The target is a mannose-6-phosphate isomerase-like protein of the cupin superfamily, from Alphaproteobacteria.

Target sequence: MRLLLALAGGSLAHFELPAGAVSHAVTHRTVEELWYVVAGAARLWRRAGSEERIEPLAPGTAVTIPLGTAFQFRAEGDEPFAFVAVTMPPWPGADEAVAVEGPWTATVSAGR

Starting minibinder: GRSSVTMSVTQQGKFITVRVNISLDGGNPEEAIRRVAEEFAEFFEEFREIAEEEPEDEEERERQRQRRERAFLRLVAVIALLAALIEAAEEAS

Structure prediction before any mutation:
């Protein structure tokens, strides 16, 4: 994750997965997010309580990650998957993401 | 200008997904960038105000939910416009 800016109410960040990579499955302690996909394709898994959904993502897709949501995403196809994220409140640092169990085996190294 | 933004919104429980189509037709990119910064500031202020509300009945909760959704959709449009402007600038190089 690349943090681009922060304001009193939130942060803007850019995230990229290599082609075919799978993120860690995590939940956030304090932030919720809005994503806007800018490149590549992915599947996104989201779970909150009894609500669970896997959705395809493509450029021009936006999604919410409400506070307390468990999520994981995997890049599909031959391109890196990239999105811009807004976090609310501002991104607090490396301890924000907490590992959870997700539907896929992560292929990235430690971190988000 | 003659730029257009269209959105298709899907909601499942508290998960919202938006599919955005943008068509740029000229315009001033410096003005668009300035507008993006203003919209972020306005969004964060409005979002904080909504989060501090304490609705007392289901009608108030539904109005709060709709206000929050409209704020999110405006922010999506702003982010999508910024992404399209960056892509157009890269292609012109």
């Amino acid at each position: 994750m690349r943090l681009l800016l922060a304001l009193a109410g939130g942060s803007l960040a850019h995230f990229e997965l290599p082609a075919g990579a799978v993120s860690h499955a995590v939940t956030h302690r304090t932030v919720e997010e809005l994503w806007y996909v800018v490149a590549g394709a992915a599947r996104l898994w989201r779970r909150a309580g009894s609500e669970e959904r896997i959705e395809p993502l493509a450029p021009g897709t936006a999604v919410t990650i409400p506070l307390g949501t468990a999520f994981q995403f995997r890049a599909e196809g031959d391109e890196p998957f990239a999105f811009v994220a807004v976090t609310m409140p501002p991104w607090p640092g490396a301890d924000e993401a907490v590992a959870v169990e997700g539907p896929w085996t992560a292929t990235v190294s430690a971190g988000r | 200008g003659r730029s257009s933004v269209t959105m298709s919104v899907t909601q499942q429980g508290k998960f919202i997904t938006v599919r955005v189509n943008i068509s740029l037709d000229g315009g001033n990119p410096e003005e668009a960038i300035r507008r993006v910064a203003e919209e972020f500031a306005e969004f964060f202020e409005e979002f904080r105000e909504i989060a501090e509300e304490e609705p007392e009945d289901e009608e108030e909760r539904e109005r709060q939910r709709q206000r929050r959704e409209r704020a999110f959709l405006r922010l999506v449009a702003v982010i999508a416009l910024l992404a399209a402007l960056i892509e157009a600038a890269e292609e012109a190089s």

All structures and outcomes described here are computed predictions, unverified by measurement.

## Trial 1

Problem: If the binder's L73A/E90R variant were made, would it lose grip on the target?

Solution: Yes, its predicted grip loosens, so the starting design remains the baseline. The variant has no reliable placement on the target. Neither original residue, both in helix 2, makes steady target contact, so contacts do not explain this.

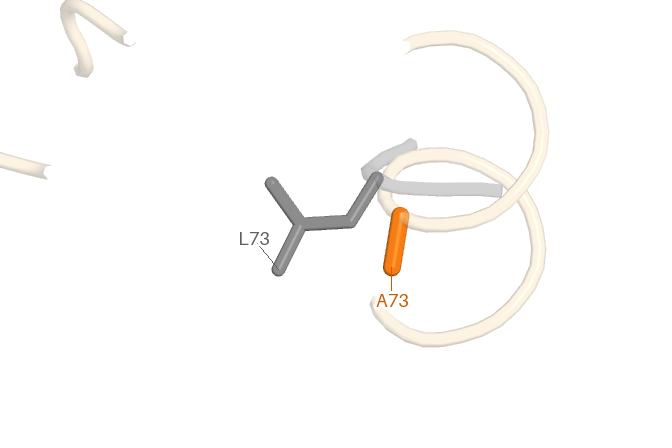
L73A, with the old side chain gray and the new orange; target residues, blue in other close-ups, are too distant to appear. Here and below, any dashes link polar atoms that lie close in one sampled model; the description keeps to bonds found in a majority of the models.

## Trial 2

Problem: Quick check on Q12E/F15E: gain, loss, or wash?

Solution: A predicted loss. In the baseline's strands, Q12 hydrogen-bonds to target R53, while F15 nestles among target R46, R47, A48, E51, P66 and T69. The variant's pose is uncertain, perhaps because glutamate replaces a broad ring with a charge that is costly to bury.

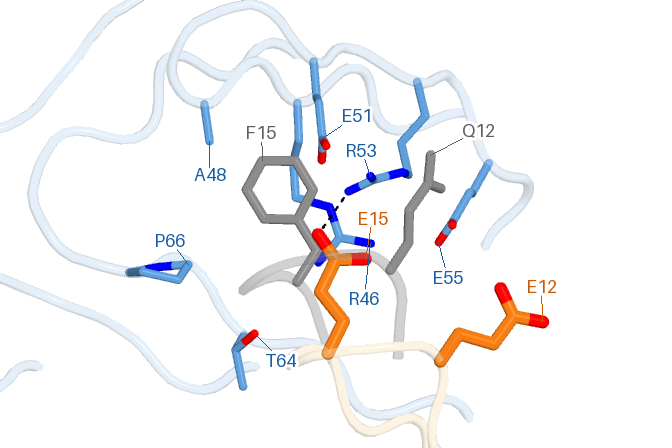
Q12E/F15E beside target R46, A48, E51, R53 and P66.

## Trial 3

Problem: Is the interaction likely to be reinforced by R68Y/L73A?

Solution: No, it is likely to be badly undermined, with no dependable pose. Binder R68, in helix 2, forms a salt bridge with target E32 that neutral tyrosine cannot reproduce. L73 has no steady contact to lose, but its substitution may also contribute.

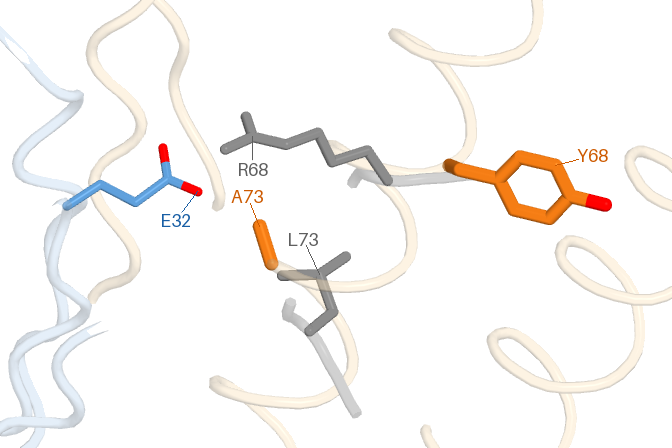
R68Y/L73A with target E32.

## Trial 4

Problem: Would a K14I/F44T variant lose its grip?

Solution: No, its modelled grip stays about the same, and the baseline stands. In the binder's loop, I14 keeps contact with target P66 but loses a backbone hydrogen bond to target E51. In helix 1, F44 lies against target L7, G9, G10, V86 and M88, whereas threonine reaches only the glycines. New contacts from binder F40 to target L5 and L7 may compensate.

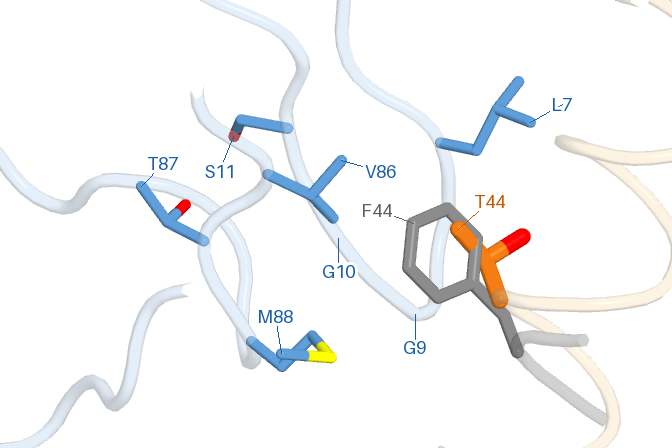
F44T near target L7, G9, G10, V86 and M88.

## Trial 5

Problem: Is V20L/R68Y a gain, a loss, or a wash?

Solution: A large predicted loss, with no convincing fit. Baseline V20, in strand 2, touches target Y36 and pairs backbones with target G60. R68Y again removes the charge facing target E32, which suggests that the salt bridge matters without isolating it.

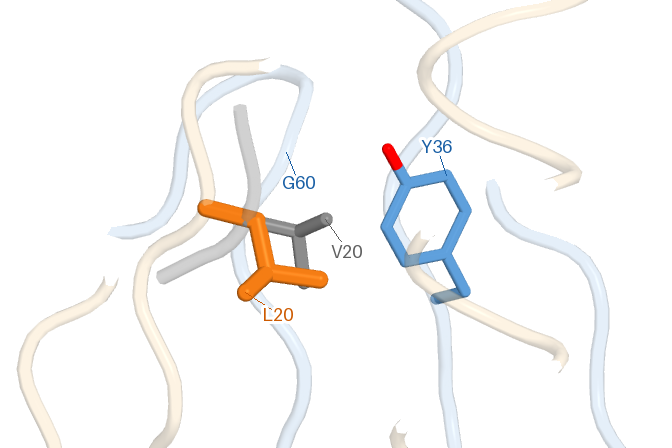
V20L beside target Y36 and G60.

## Trial 6

Problem: Should K14E/I16A reinforce the interaction?

Solution: No, it is expected to undermine it, and the placement becomes unclear. Baseline K14 contacts target E51 and P66, while I16 meets target T64 through backbone and side chain. Glutamate might repel target E51, and alanine offers less packing surface and favors strands less.

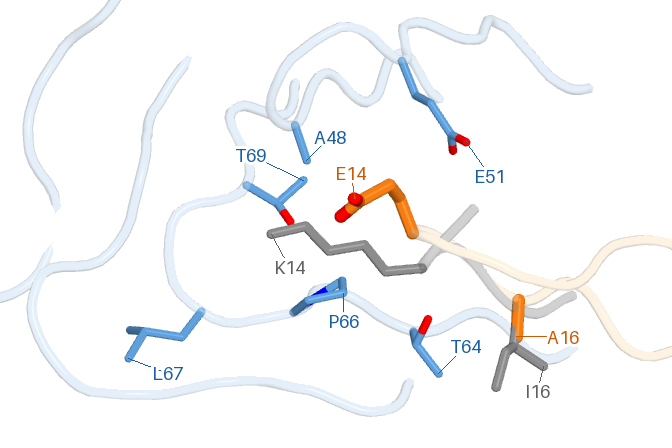
K14E/I16A near target E51, T64 and P66.

## Trial 7

Problem: If A51R/I79L were made, would the binder lose grip?

Solution: No, its predicted grip tightens, and this becomes the baseline. In helix 2, L79 keeps contact with target Y36 and trades target V84 for V86, while binder L75 gains target L34. In helix 1, R51 grazes target M88 and P89, where alanine had no steady contact. Leucine's shape may suit this hydrophobic surface, though either substitution could be responsible.

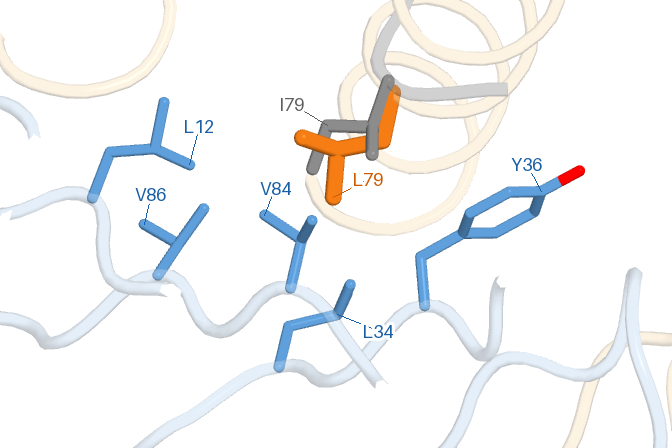
I79L among target L34, Y36, V84 and V86.

## Trial 8

Problem: Gain, loss, or wash for F40Y/A80R?

Solution: A large computed loss, without a credible pose. Baseline F40, in helix 1, rests on target L12, and A80, in helix 2, on target Y36. An added hydroxyl and a long charged side chain may both be hard to accommodate there.

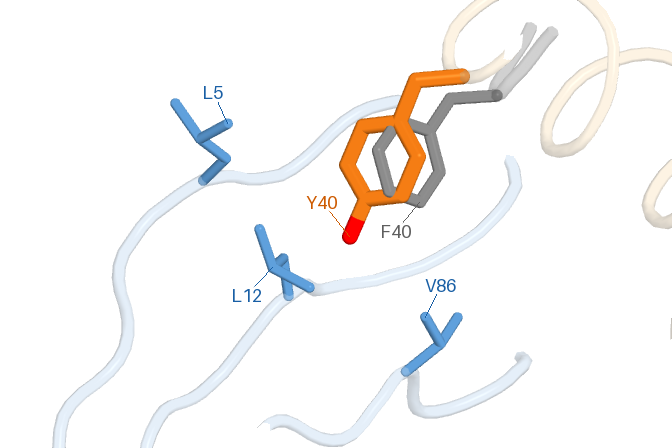
F40Y near target L5, L12 and V86.

## Trial 9

Problem: Is G13H/A80F likely to strengthen the interaction?

Solution: No, the prediction is much weaker binding and no settled placement. Baseline loop residue G13 only brushes target E51, while A80 sits against target Y36. A second bulky replacement at 80 suggests limited room, although losing glycine's flexibility could also hurt.

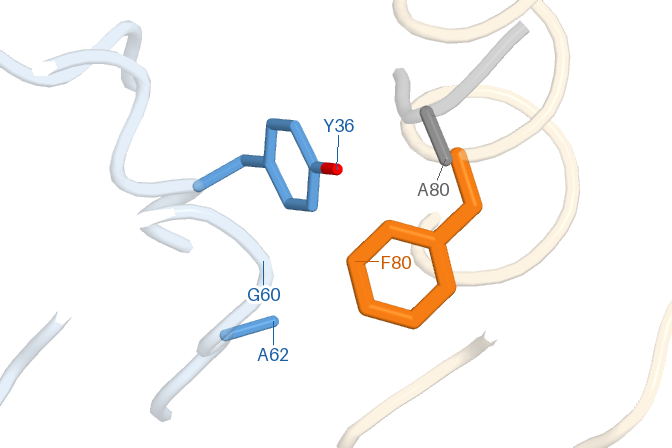
A80F beside target Y36, G60 and A62.

## Trial 10

Problem: Would T17D/R51F loosen the binder's hold?

Solution: Yes, its predicted hold loosens sharply, leaving the pose unresolved. Baseline T17, in strand 2, hydrogen-bonds to target R46 and E55 and touches target V63. Aspartate suits strands poorly and might repel that glutamate. The effect of replacing the binder's lightly contacting R51 cannot be separated out.

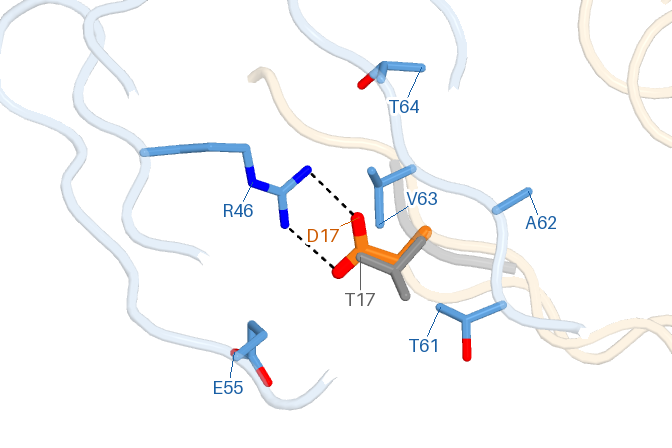
T17D among target R46, E55 and V63.

## Trial 11

Problem: Quick check on F44W/R51V: gain, loss, or wash?

Solution: A large predicted loss, with no trustworthy placement. Tryptophan may be too big for the space that binder F44 fills against target G9 and G10. Valine at 51, near the interface's edge, may also destabilize helix 1.

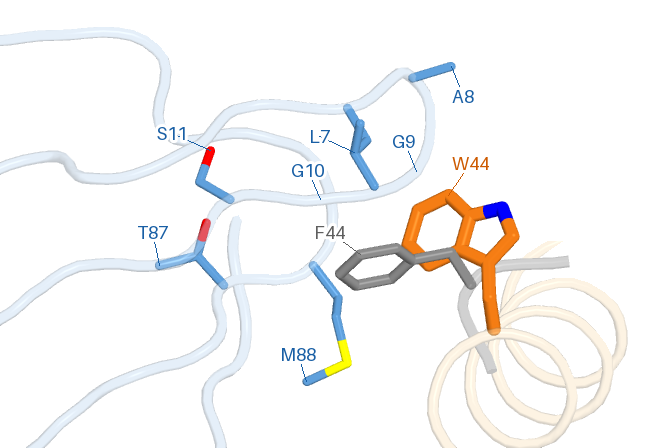
F44W, overlaid on the baseline's pose, near target L7, G9, G10 and M88.

## Trial 12

Problem: Is the interaction likely to be reinforced by F43Y/F44L?

Solution: No, it is predicted to be severely undermined, and no clear pose emerges. Both baseline rings in helix 1 touch target M88. Tyrosine adds polarity and leucine changes shape, but lost bulk at 44 is an incomplete explanation, since threonine is tolerated in trial 4.

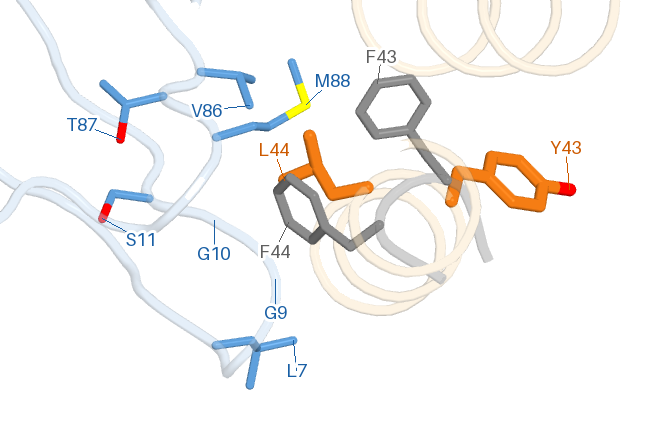
F43Y/F44L near target L7, G10, V86 and M88.

## Trial 13

Problem: If the I16F/L75I variant were made, would it lose grip?

Solution: No, its expected grip is about the same, so the baseline stays. Binder F16 preserves strand pairing with target T64 and adds a backbone hydrogen bond to target R46. In helix 2, I75 loses target V86 and only skims target L34. These changes may offset each other.

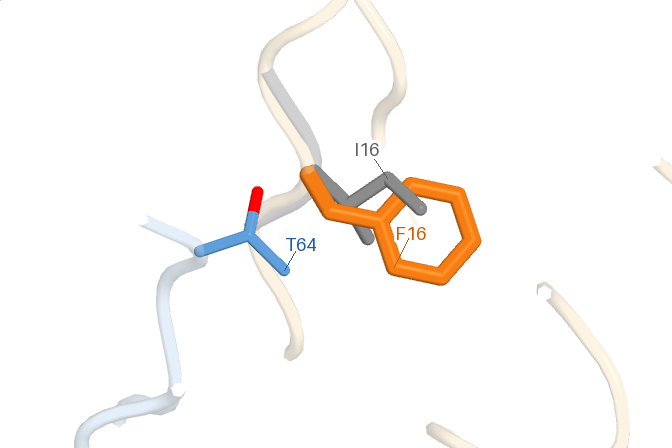
I16F beside target T64.

## Trial 14

Problem: Does G13T/F47L bring a gain, a loss, or a wash?

Solution: A modelled loss. In helix 1, baseline F47 spans target E32 and M88, but leucine retains only the methionine. Binder T13 makes glancing contact with target E51 and R53. Reduced packing or a stiffer loop could account for the decline.

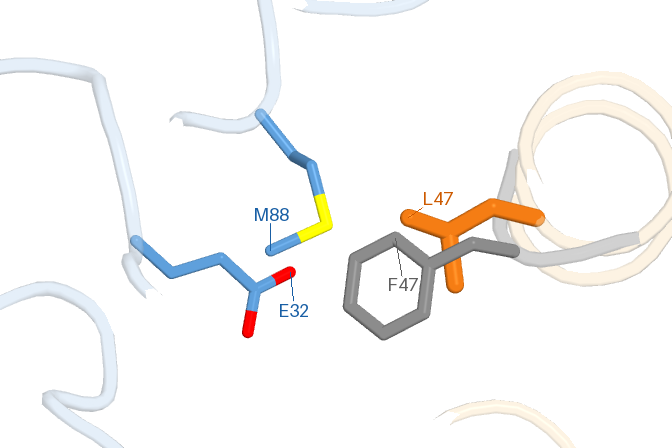
F47L with target E32 and M88.

## Trial 15

Problem: Should Q12H/F47A reinforce the interaction?

Solution: No, it is expected to weaken it. Binder H12 keeps the hydrogen bond and packing with target R53, but A47 loses target E32 and scarcely reaches target M88. Helix 2 also sheds contacts. Together with trial 14, this suggests that the ring at 47 is useful.

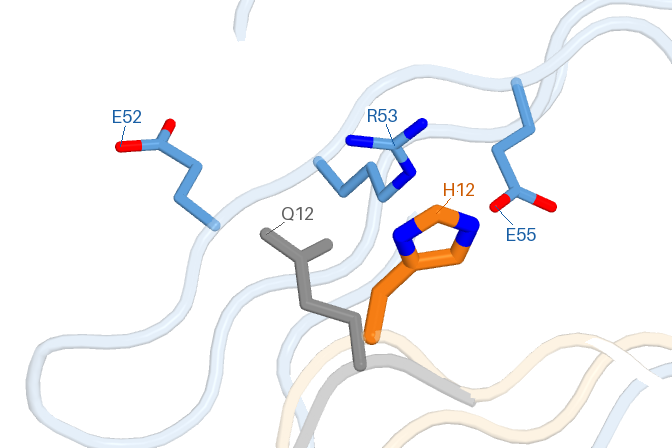
Q12H near target E52, R53 and E55.

## Trial 16

Problem: Would an I16L/A83V variant lose its grip?

Solution: No, its computed grip tightens, making it the new baseline. Binder L16 retains the backbone bonds and packing with target T64. In helix 2, V83 keeps target Y36 and also reaches target V38. This extra hydrophobic contact is a plausible contributor, though neither substitution is tested alone.

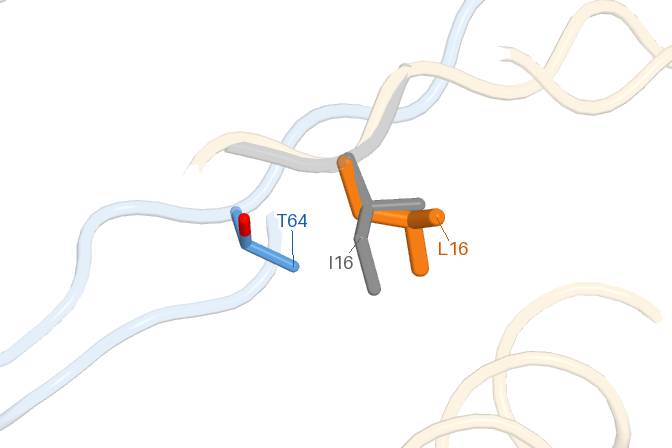
I16L beside target T64.

## Trial 17

Problem: Gain, loss, or wash for R19T/V20L?

Solution: A predicted loss. In strand 2, the shorter T19 loses arginine's hydrogen bond to the backbone of target P56. Binder L20 still pairs with target G60 but exchanges packing against target Y36 for a backbone hydrogen bond to it. Valine may fit better, consistent with trial 5.

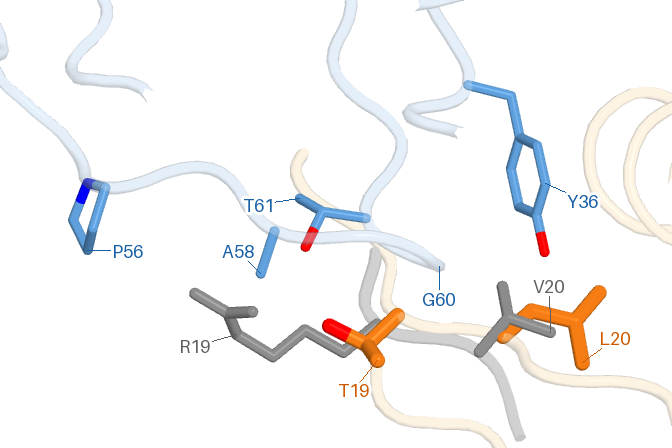
R19T/V20L near target Y36, P56, G60 and T61.

## Trial 18

Problem: Is F44M/D57S likely to reinforce the interaction?

Solution: No, it is predicted to undermine it. Binder M44 keeps target G10 and V86 but loses target L7, G9 and M88. Binder F43 and F72 also release that methionine, so thinner packing around it may be the cause. Binder loop position 57 has no steady contact before or after.

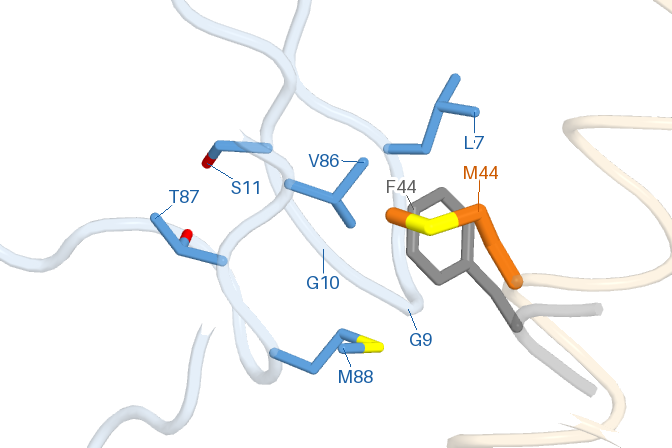
F44M near target L7, G9, G10, V86 and M88.

## Trial 19

Problem: If V18I/V76A were made, would the binder lose grip?

Solution: No, its predicted grip tightens, and both substitutions are kept. In strand 2, I18 adds side-chain packing to its backbone pairing with target A62. In helix 2, V76 presses against target L34 and A62, whereas alanine only brushes them. Shrinking one side chain may make room for the other.

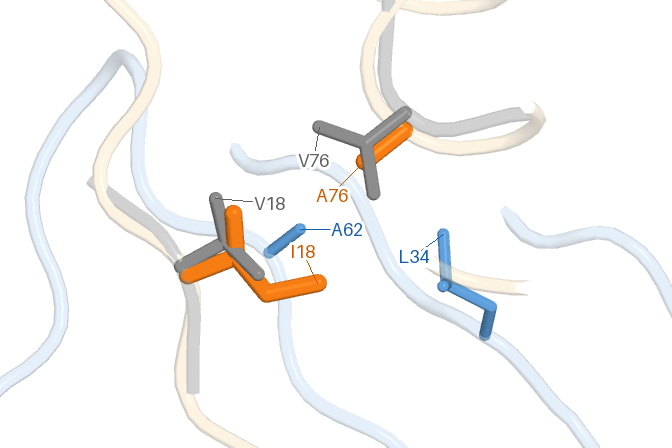
V18I/V76A beside target L34 and A62.

## What the target wants

The best design carries I16L/V18I/A51R/V76A/I79L/A83V. It is predicted to bind far better than the start, with a confidently modelled interface.

Final sequence: GRSSVTMSVTQQGKFLTIRVNISLDGGNPEEAIRRVAEEFAEFFEEFREIREEEPEDEEERERQRQRRERAFLRLAAVLALLVALIEAAEEAS

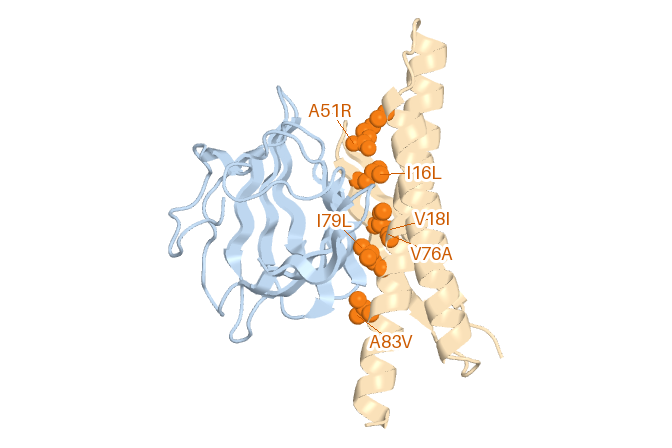
The final complex, with the target pale blue, the binder pale orange and the substituted side chains as orange spheres.

The predictions favor a binder strand whose positions 16, 18 and 20 pair backbones with target T64, A62 and G60 and carry hydrophobic side chains, here leucine, isoleucine and valine. Alongside, they favor an aromatic ring at 15 and neutral hydrogen-bonding residues at 12 and 17, facing target R53 and R46.

On the helices, they favor phenylalanines at 43, 44, 47 and 72 around target M88, although 44 accepts threonine in one pairing, and a positive charge at 68 opposite target E32. Binder L75, L79 and V83 cover the hydrophobic surface formed by target L34, Y36, V38, V84 and V86, with alanine at 80 and, alongside I18, at 76.

The predictions disfavor acidic substitutions across binder positions 12 to 17, bulk at 80, leucine at 20, a smaller side chain at 47 and removal of the charge at 68. Because every trial changes two residues, each of these preferences remains an inference.